Nanobody substitutions against ribosomal protein uL6

The target is uL6, a protein of the large ribosomal subunit, from Desulfovibrio desulfuricans.

Target sequence: MSRIGKLPIPVPNGVEVKIGTDVVEVKGPKGSLSTPVCSLLQYEQADGHVVLTRIEDDRVTRAQHGLRRSLLSNCIDGVTKGFSKALEVIGVGYRVAVKGNIIELQVGYSHPVLVELPEGLKATVEGQVLTISGIDKELVGEMAARIRRIRKPEPYKGKGIKYATETIRRKVGKSGGKK

The site centers on a target strand running from V113 to E116 and the loop before it, Y109 to P112. On one side lie I102 and E104 of another strand. On the other is a helix carrying M143, R146, R149 and I150, followed by K152.

Starting nanobody sequence: QVQLVESGGGMVQPGGSLRLSCAASGFTDDFVYESWVRRAPGKGPEWVSTISVDGGSTDYADSVKGRFTISRDNAKNTLYLQMNSLKPEDTALYYCAKLDVTYRGATYYWGQGTQVTVSS

Here is the predicted structure of the unmutated complex.
Amino acid sequence: MSRIGKLPIPVPNGVEVKIGTDVVEVKGPKGSLSTPVCSLLQYEQADGHVVLTRIEDDRVTRAQHGLRRSLLSNCIDGVTKGFSKALEVIGVGYRVAVKGNIIELQVGYSHPVLVELPEGLKATVEGQVLTISGIDKELVGEMAARIRRIRKPEPYKGKGIKYATETIRRKVGKSGGKK
Amino acid sequence: QVQLVESGGGMVQPGGSLRLSCAASGFTDDFVYESWVRRAPGKGPEWVSTISVDGGSTDYADSVKGRFTISRDNAKNTLYLQMNSLKPEDTALYYCAKLDVTYRGATYYWGQGTQVTVSS
């Protein structure tokens, strides 16, 4: 009997994966995360790996298989390496500071914008670069996106809040930037 | 449609108290960052106070710390500024400022303001 494709997820040393009835719990050096169990999948742990197997071979189950594999891998990476997202605050008079769990943005409004970090996130600032970090990849990404939307980069001089990795479009058809 | 109405201003003697209100409607309820800003005669805008979206954190300009309190009633969708121990230098037109942040970006709203006058 052939098996449906086996896609093992390695579990590094120092990481404990506990497969429950409702959630998969992942514990590592940086903390703990959980992800819900999908009833369309069978979860097995052996020899330092976790294997997710489809109960059925249909399109919905294949989509859930890919999603749930990625979510579990993100939990493992989060509790070991962590995730971060860097933002750059560009513009004369624009400033960013962090005081405890509060990010203060001075980005052209008549007042600062105070962004409170939820549990599990922290922020650091070096110059005009704000870095959001945490073990939950989705939470890090959502917070970074929210902060960027407070003052998105304008198209001419790139003034605003941008992801550190994004390129601000200024001239069409030229390659002359620093990369 | 978005509407902002400040109220509760008036004339008061030094040492007195006032409570400002900012009633809001038409916001999407995503992430609305709320602040009080004031303009004294002949001056530009001055930040007074800010409250976090969750209401868990507040901050104040040094000139009003200990005298002013920002708060919000979520059931009435109303922002408040309790002003105690008022001084003549608190005389200004007071605005609530709201920054509505959605997936499409941020839109900044002001009301028409409510006048506070502190004099004998």

Residues are numbered sequentially along each chain, not by an antibody scheme, and CDR1 to CDR3 are the nanobody's binding loops. All structures and binding effects here are computed, and none has been tested by experiment. Each candidate is built from and compared with the template, the best design so far.

1. S57Y replaces a CDR2 serine that hydrogen bonds to target E116. Predicted binding is weaker, and the template stays. The model finds no reliable pose for this candidate, so there are no new contacts to interpret. The serine's bond may matter in this template.

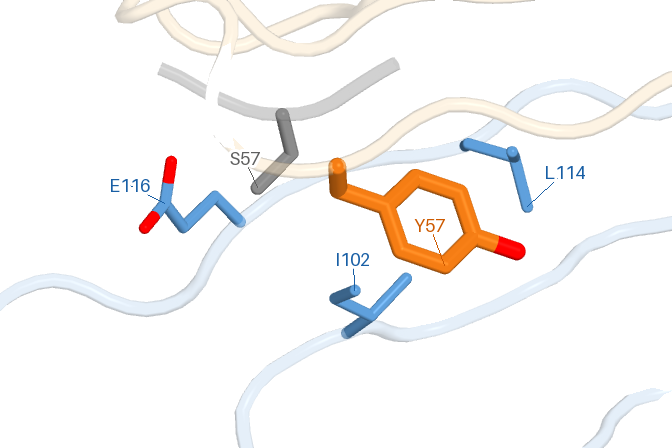
S57Y near target I102, L114 and E116, with the old side chain in gray, the new one in orange and target residues in blue. Dashes in these pictures mark polar contacts in a single prediction; the discussion ignores those that don't recur across predictions.

2. D54S changes a CDR2 aspartate that sits close to target E116, another negative charge. Computed binding goes up sharply, and this becomes the template. S54 hydrogen bonds to E116 through both its backbone and its side chain. The likely reason for the gain is that a repulsion gives way to a small, neutral partner for the glutamate.

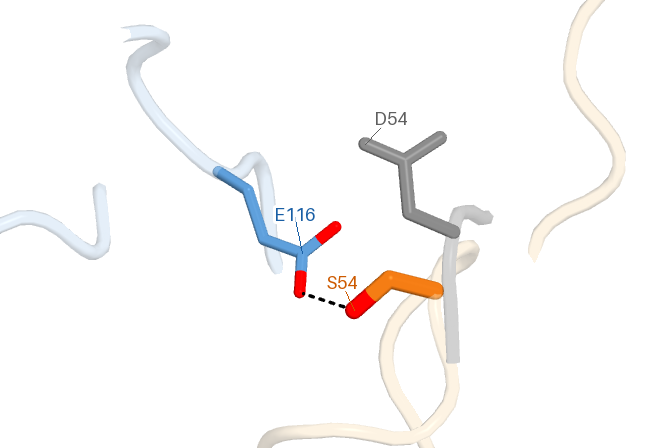
D54S beside target E116.

3. Y33G removes a CDR1 ring resting on target V113, L114, V115 and I150, while Y103E changes a CDR3 residue that grazes target R149. Predicted binding is stronger, and both are carried forward. Binder G33 and F31 now form backbone-to-backbone hydrogen bonds with target L114 and E116, respectively, and the backbone of binder V53 also bonds to E116. Losing the ring plausibly lets CDR1 pair with the target strand, outweighing some lost packing. E103 only brushes target R149 and K152, but neither substitution can be credited alone.

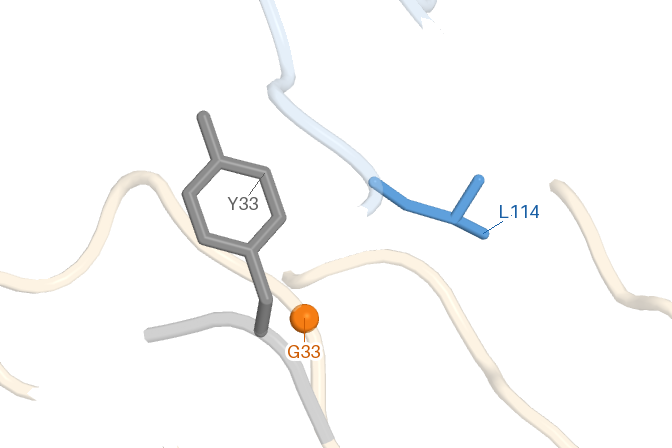
Y33G beside target L114, with the old binder laid onto the new pose.

4. S57Y is tried on this template, where the serine lies against target I102. Computed binding is about the same, so the serine stays. The tyrosine touches target K99, I102 and L114 and hydrogen bonds to K99, without a net benefit. It may be tolerated now because S57 no longer has a bond to target E116 to lose.

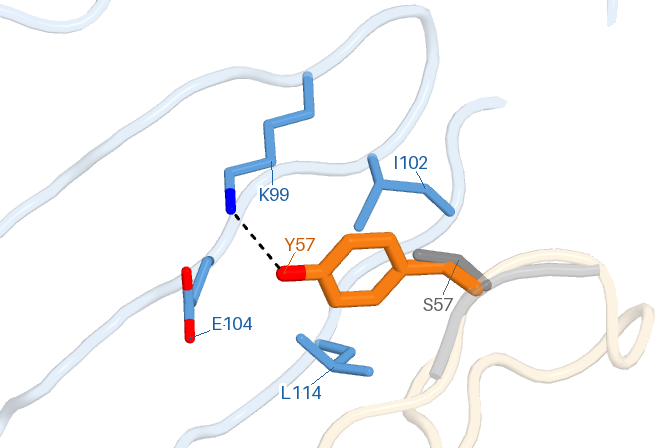
S57Y among target K99, I102, E104 and L114.

5. Y108D replaces a CDR3 tyrosine that contacts target Y109 and H111 and hydrogen bonds to target S110. The substitution is computed to be favorable and joins the template. D108 keeps both packing contacts and bonds to H111 instead, while binder S35 loses its bond to that histidine. A compact carboxylate, a good hydrogen bond acceptor, may suit the histidine better than a bulky ring does.

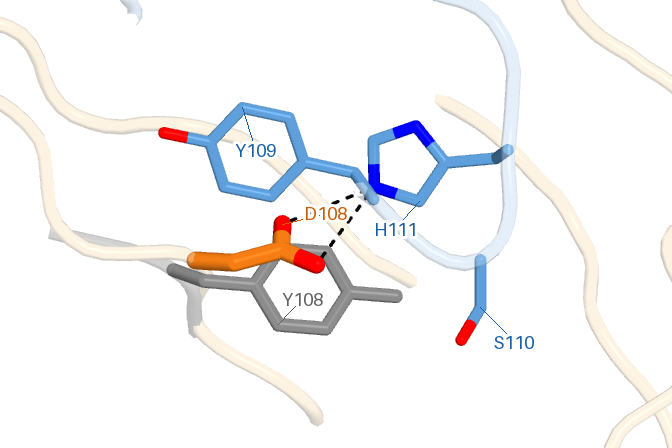
Y108D with target Y109, S110 and H111.

6. L99Y alters a CDR3 leucine nestled against target Y109, V113 and I150. By the model, this candidate is less likely to bind, and it is set aside. Y99 adds hydrogen bonds to target H111 but leaves I150, and binder T102 and R104 lose their backbone bonds to target R149 and K152. The larger ring seems to gain its hold on the target loop at the expense of CDR3's hold around the helix.

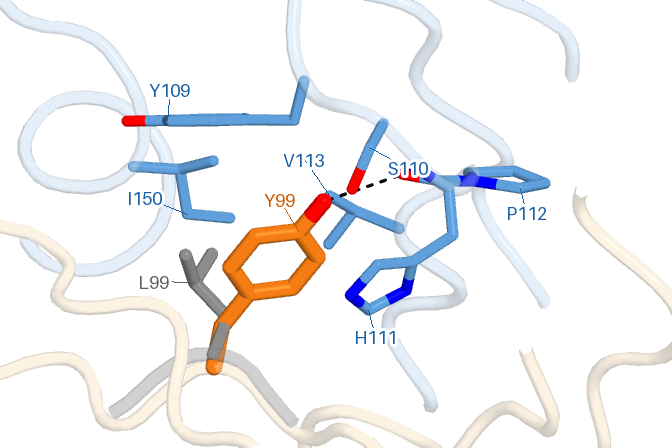
L99Y with target Y109 through V113 and I150.

7. D29T changes a CDR1 residue in glancing contact with target R146, and S57Y again replaces the serine on target I102. Predicted binding holds level, and neither is kept. T29 has no consistent contact, while Y57 spreads over target K99, I102 and L114. Binder D30 gains a salt bridge to R146 as binder T102 loses its bond to target R149, so gains and losses may cancel.

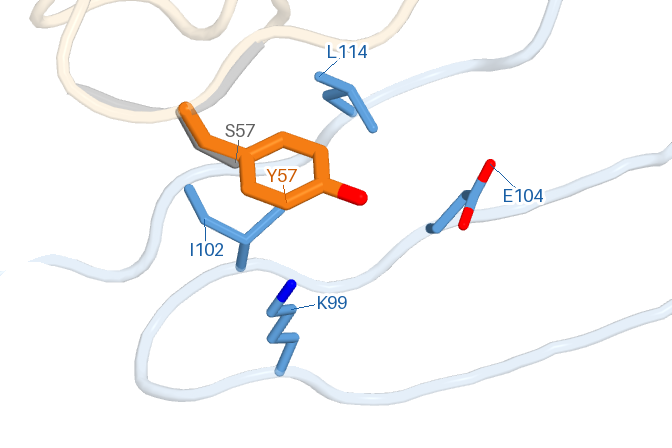
S57Y near target K99, I102, E104 and L114.

8. D59Y replaces a CDR2 aspartate near the like charge of target E104. Computed binding hardly moves, leaving the template in place. Y59 rests on target L114, and binder D30 pairs with target R146, but binder E103 now approaches target E142. One repulsion may simply have been traded for another.

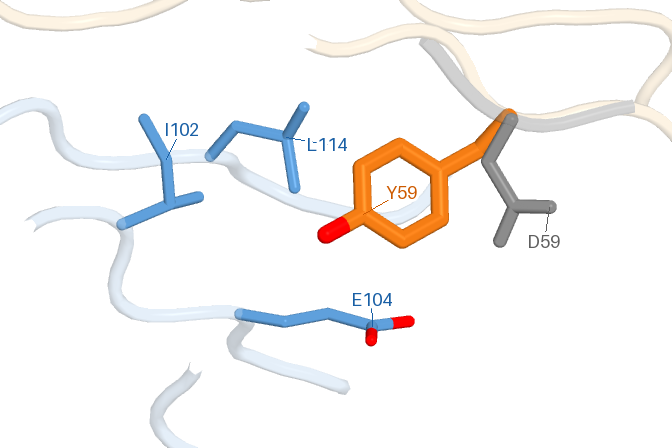
D59Y with target I102, E104 and L114.

9. I51V shortens a CDR2 residue that skims target L114, and T102K changes a CDR3 residue whose backbone bonds to target R149. The pair is computed to be neutral and is not adopted. Both new residues keep the old contacts, probably because neither contact depends much on the side chain.

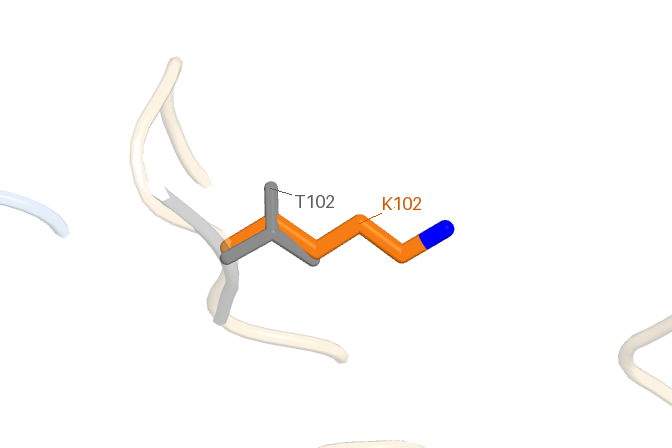
T102K, with no target residue close enough to be drawn.

10. S35Q lengthens a CDR1 serine that touches target H111. The candidate is about as likely to bind as the template, by the model, and S35 remains. Q35 keeps the contact and adds a hydrogen bond to the histidine. With binder D108 already bonded there, another partner may add little.

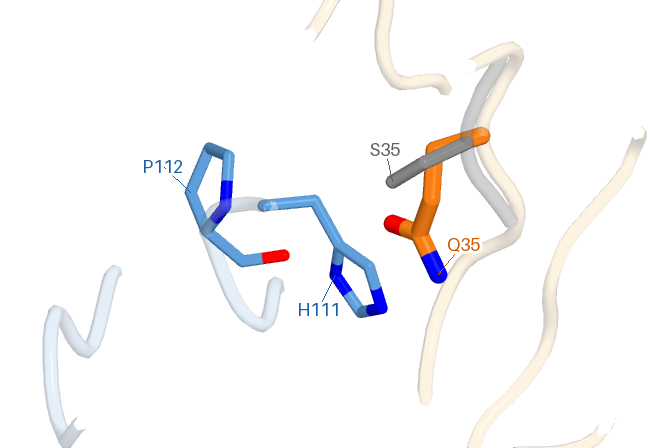
S35Q beside target H111 and P112.

11. V32L enlarges a CDR1 residue lying against target V113, and E103Q removes a CDR3 charge at the fringe of target R149 and K152. Predicted binding is essentially unchanged, and the template stands. L32 shifts to target V115, Q103 still grazes R149, and binder R104 loses its bond to K152 while other contacts reshuffle. This suggests that the charge at binder position 103 is not essential, though the pairing could mask an effect.

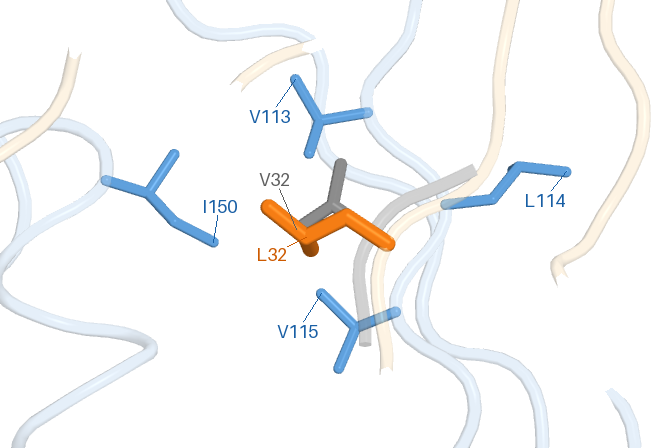
V32L with target V113, L114, V115 and I150.

12. G33M adds a side chain to the CDR1 glycine that pairs with the backbone of target L114. Alongside it, G105E changes a CDR3 glycine in faint contact with target R149 and K152. Computed binding goes down, and both glycines stay. M33 keeps the backbone bond and touches target H111, V113 and L114, but binder F31 loses its backbone pairing with target E116. E105 remains peripheral. Bulk at position 33 may hinder full strand pairing, as the original tyrosine seems to, although G105E could share the blame.

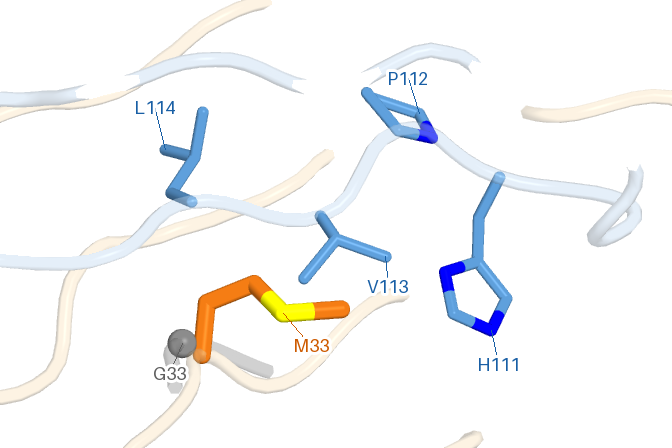
G33M with target H111, P112, V113 and L114.

13. G105T changes the same peripheral glycine, and D108R reverses the charge of the residue that touches target Y109 and bonds to target H111. Predicted binding is slightly weaker, so the pair is dropped. T105 only skims target R149. R108 bonds to target S110 and the Y109 backbone instead of H111, and binder framework residues P45 and W110 lose contact with S110. The long arginine may unsettle this end of the interface, but its effect is not isolated.

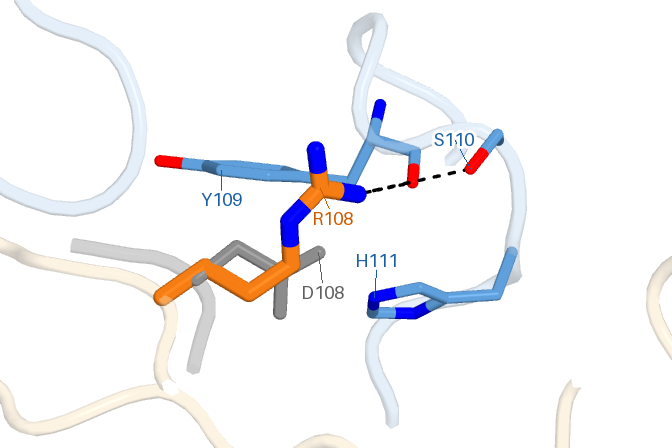
D108R with target Y109, S110 and H111.

14. S57W puts a tryptophan in place of the CDR2 serine on target I102. Computed binding stays about level, and the serine is retained. W57 lies against target K99 and I102. As with tyrosine in candidates 4 and 7, there appears to be room for a ring but little reward.

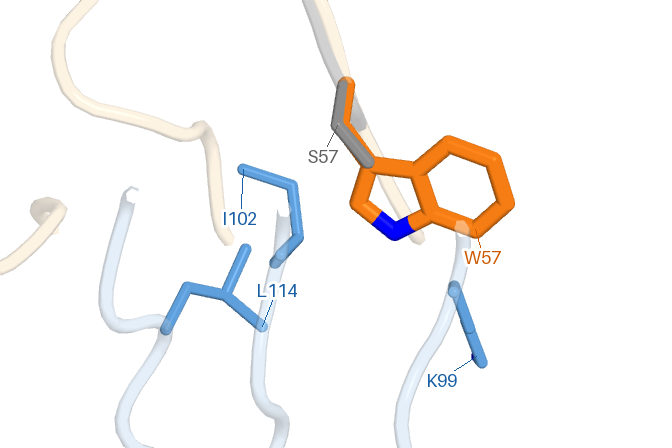
S57W near target K99, I102 and L114.

15. S52W replaces a CDR2 serine that only lightly contacts target I102, L114 and E116. The substitution is computed to be strongly unfavorable and is rejected. W52 presses against all three, but binder F31, V53 and S54 lose their backbone hydrogen bonds to E116. The ring probably wedges the loops away from the glutamate, and its added packing cannot compensate.

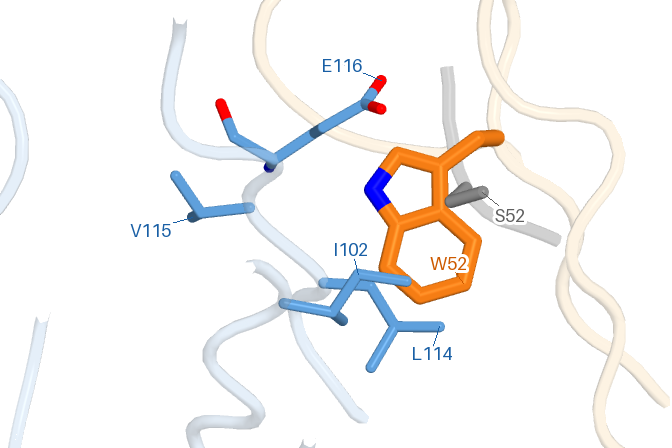
S52W with target I102, L114, V115 and E116.

16. T50N swaps a CDR2 threonine resting on target L114 for asparagine. Predicted binding is much the same, and the template is unchanged. N50 makes the same contact, suggesting that either modest side chain fits.

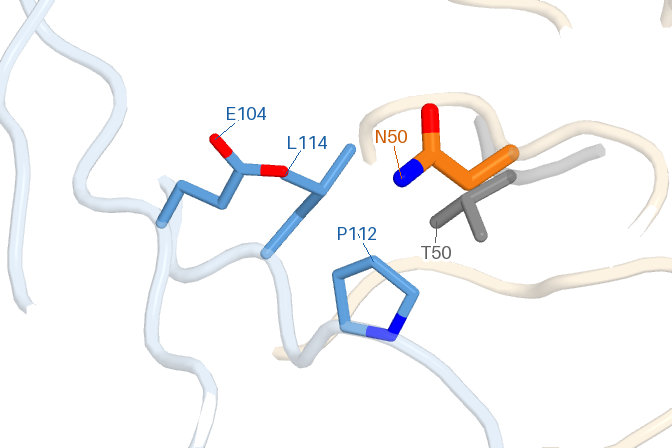
T50N with target E104, P112 and L114.

The best design of the series is candidate 5, which carries Y33G, D54S, Y103E and Y108D. Its predicted binding is far stronger than that of the start, and its interface is modeled with confidence.

Final sequence: QVQLVESGGGMVQPGGSLRLSCAASGFTDDFVGESWVRRAPGKGPEWVSTISVSGGSTDYADSVKGRFTISRDNAKNTLYLQMNSLKPEDTALYYCAKLDVTERGATDYWGQGTQVTVSS

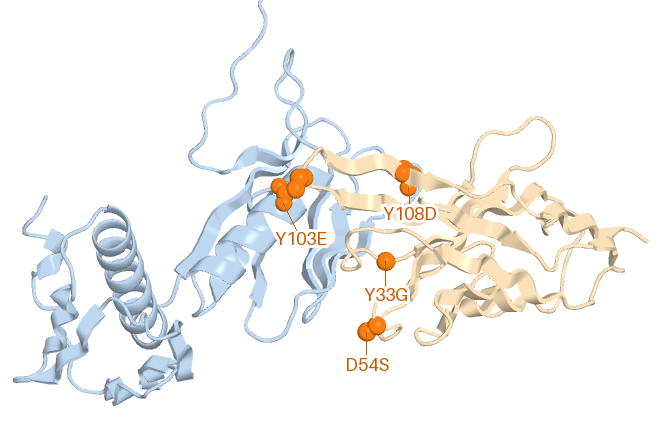
The final complex, with the target in pale blue, the binder in pale orange and side chains that differ from the start as orange spheres.

Above all, the predictions favor a close backbone fit along the target strand. Binder G33 and F31 pair with target L114 and E116, while binder V53 and S54 supply further hydrogen bonds to E116. Small residues suit this region: serine at binder positions 52 and 54, and probably glycine at 33, which is only ever varied alongside another substitution. A negative charge at 54 and a bulky ring at 52 carry the largest predicted penalties.

At the target loop, the model prefers aspartate to tyrosine at binder position 108, facing target H111, with binder framework residues V37, P45, W47 and W110 packed along the same loop. Toward the helix, binder F31 and L99 provide hydrophobic contact with target I150, and the backbones of binder T102 and R104 hold target R149 and K152. The predictions argue against tyrosine at binder position 99 and, more tentatively, arginine at 108.

Aromatic rings at binder positions 57 and 59 bring no computed gain. What the predictions favor is side chains that leave the backbone hydrogen bonds intact, especially around target E116, over larger ones that merely touch more of the target.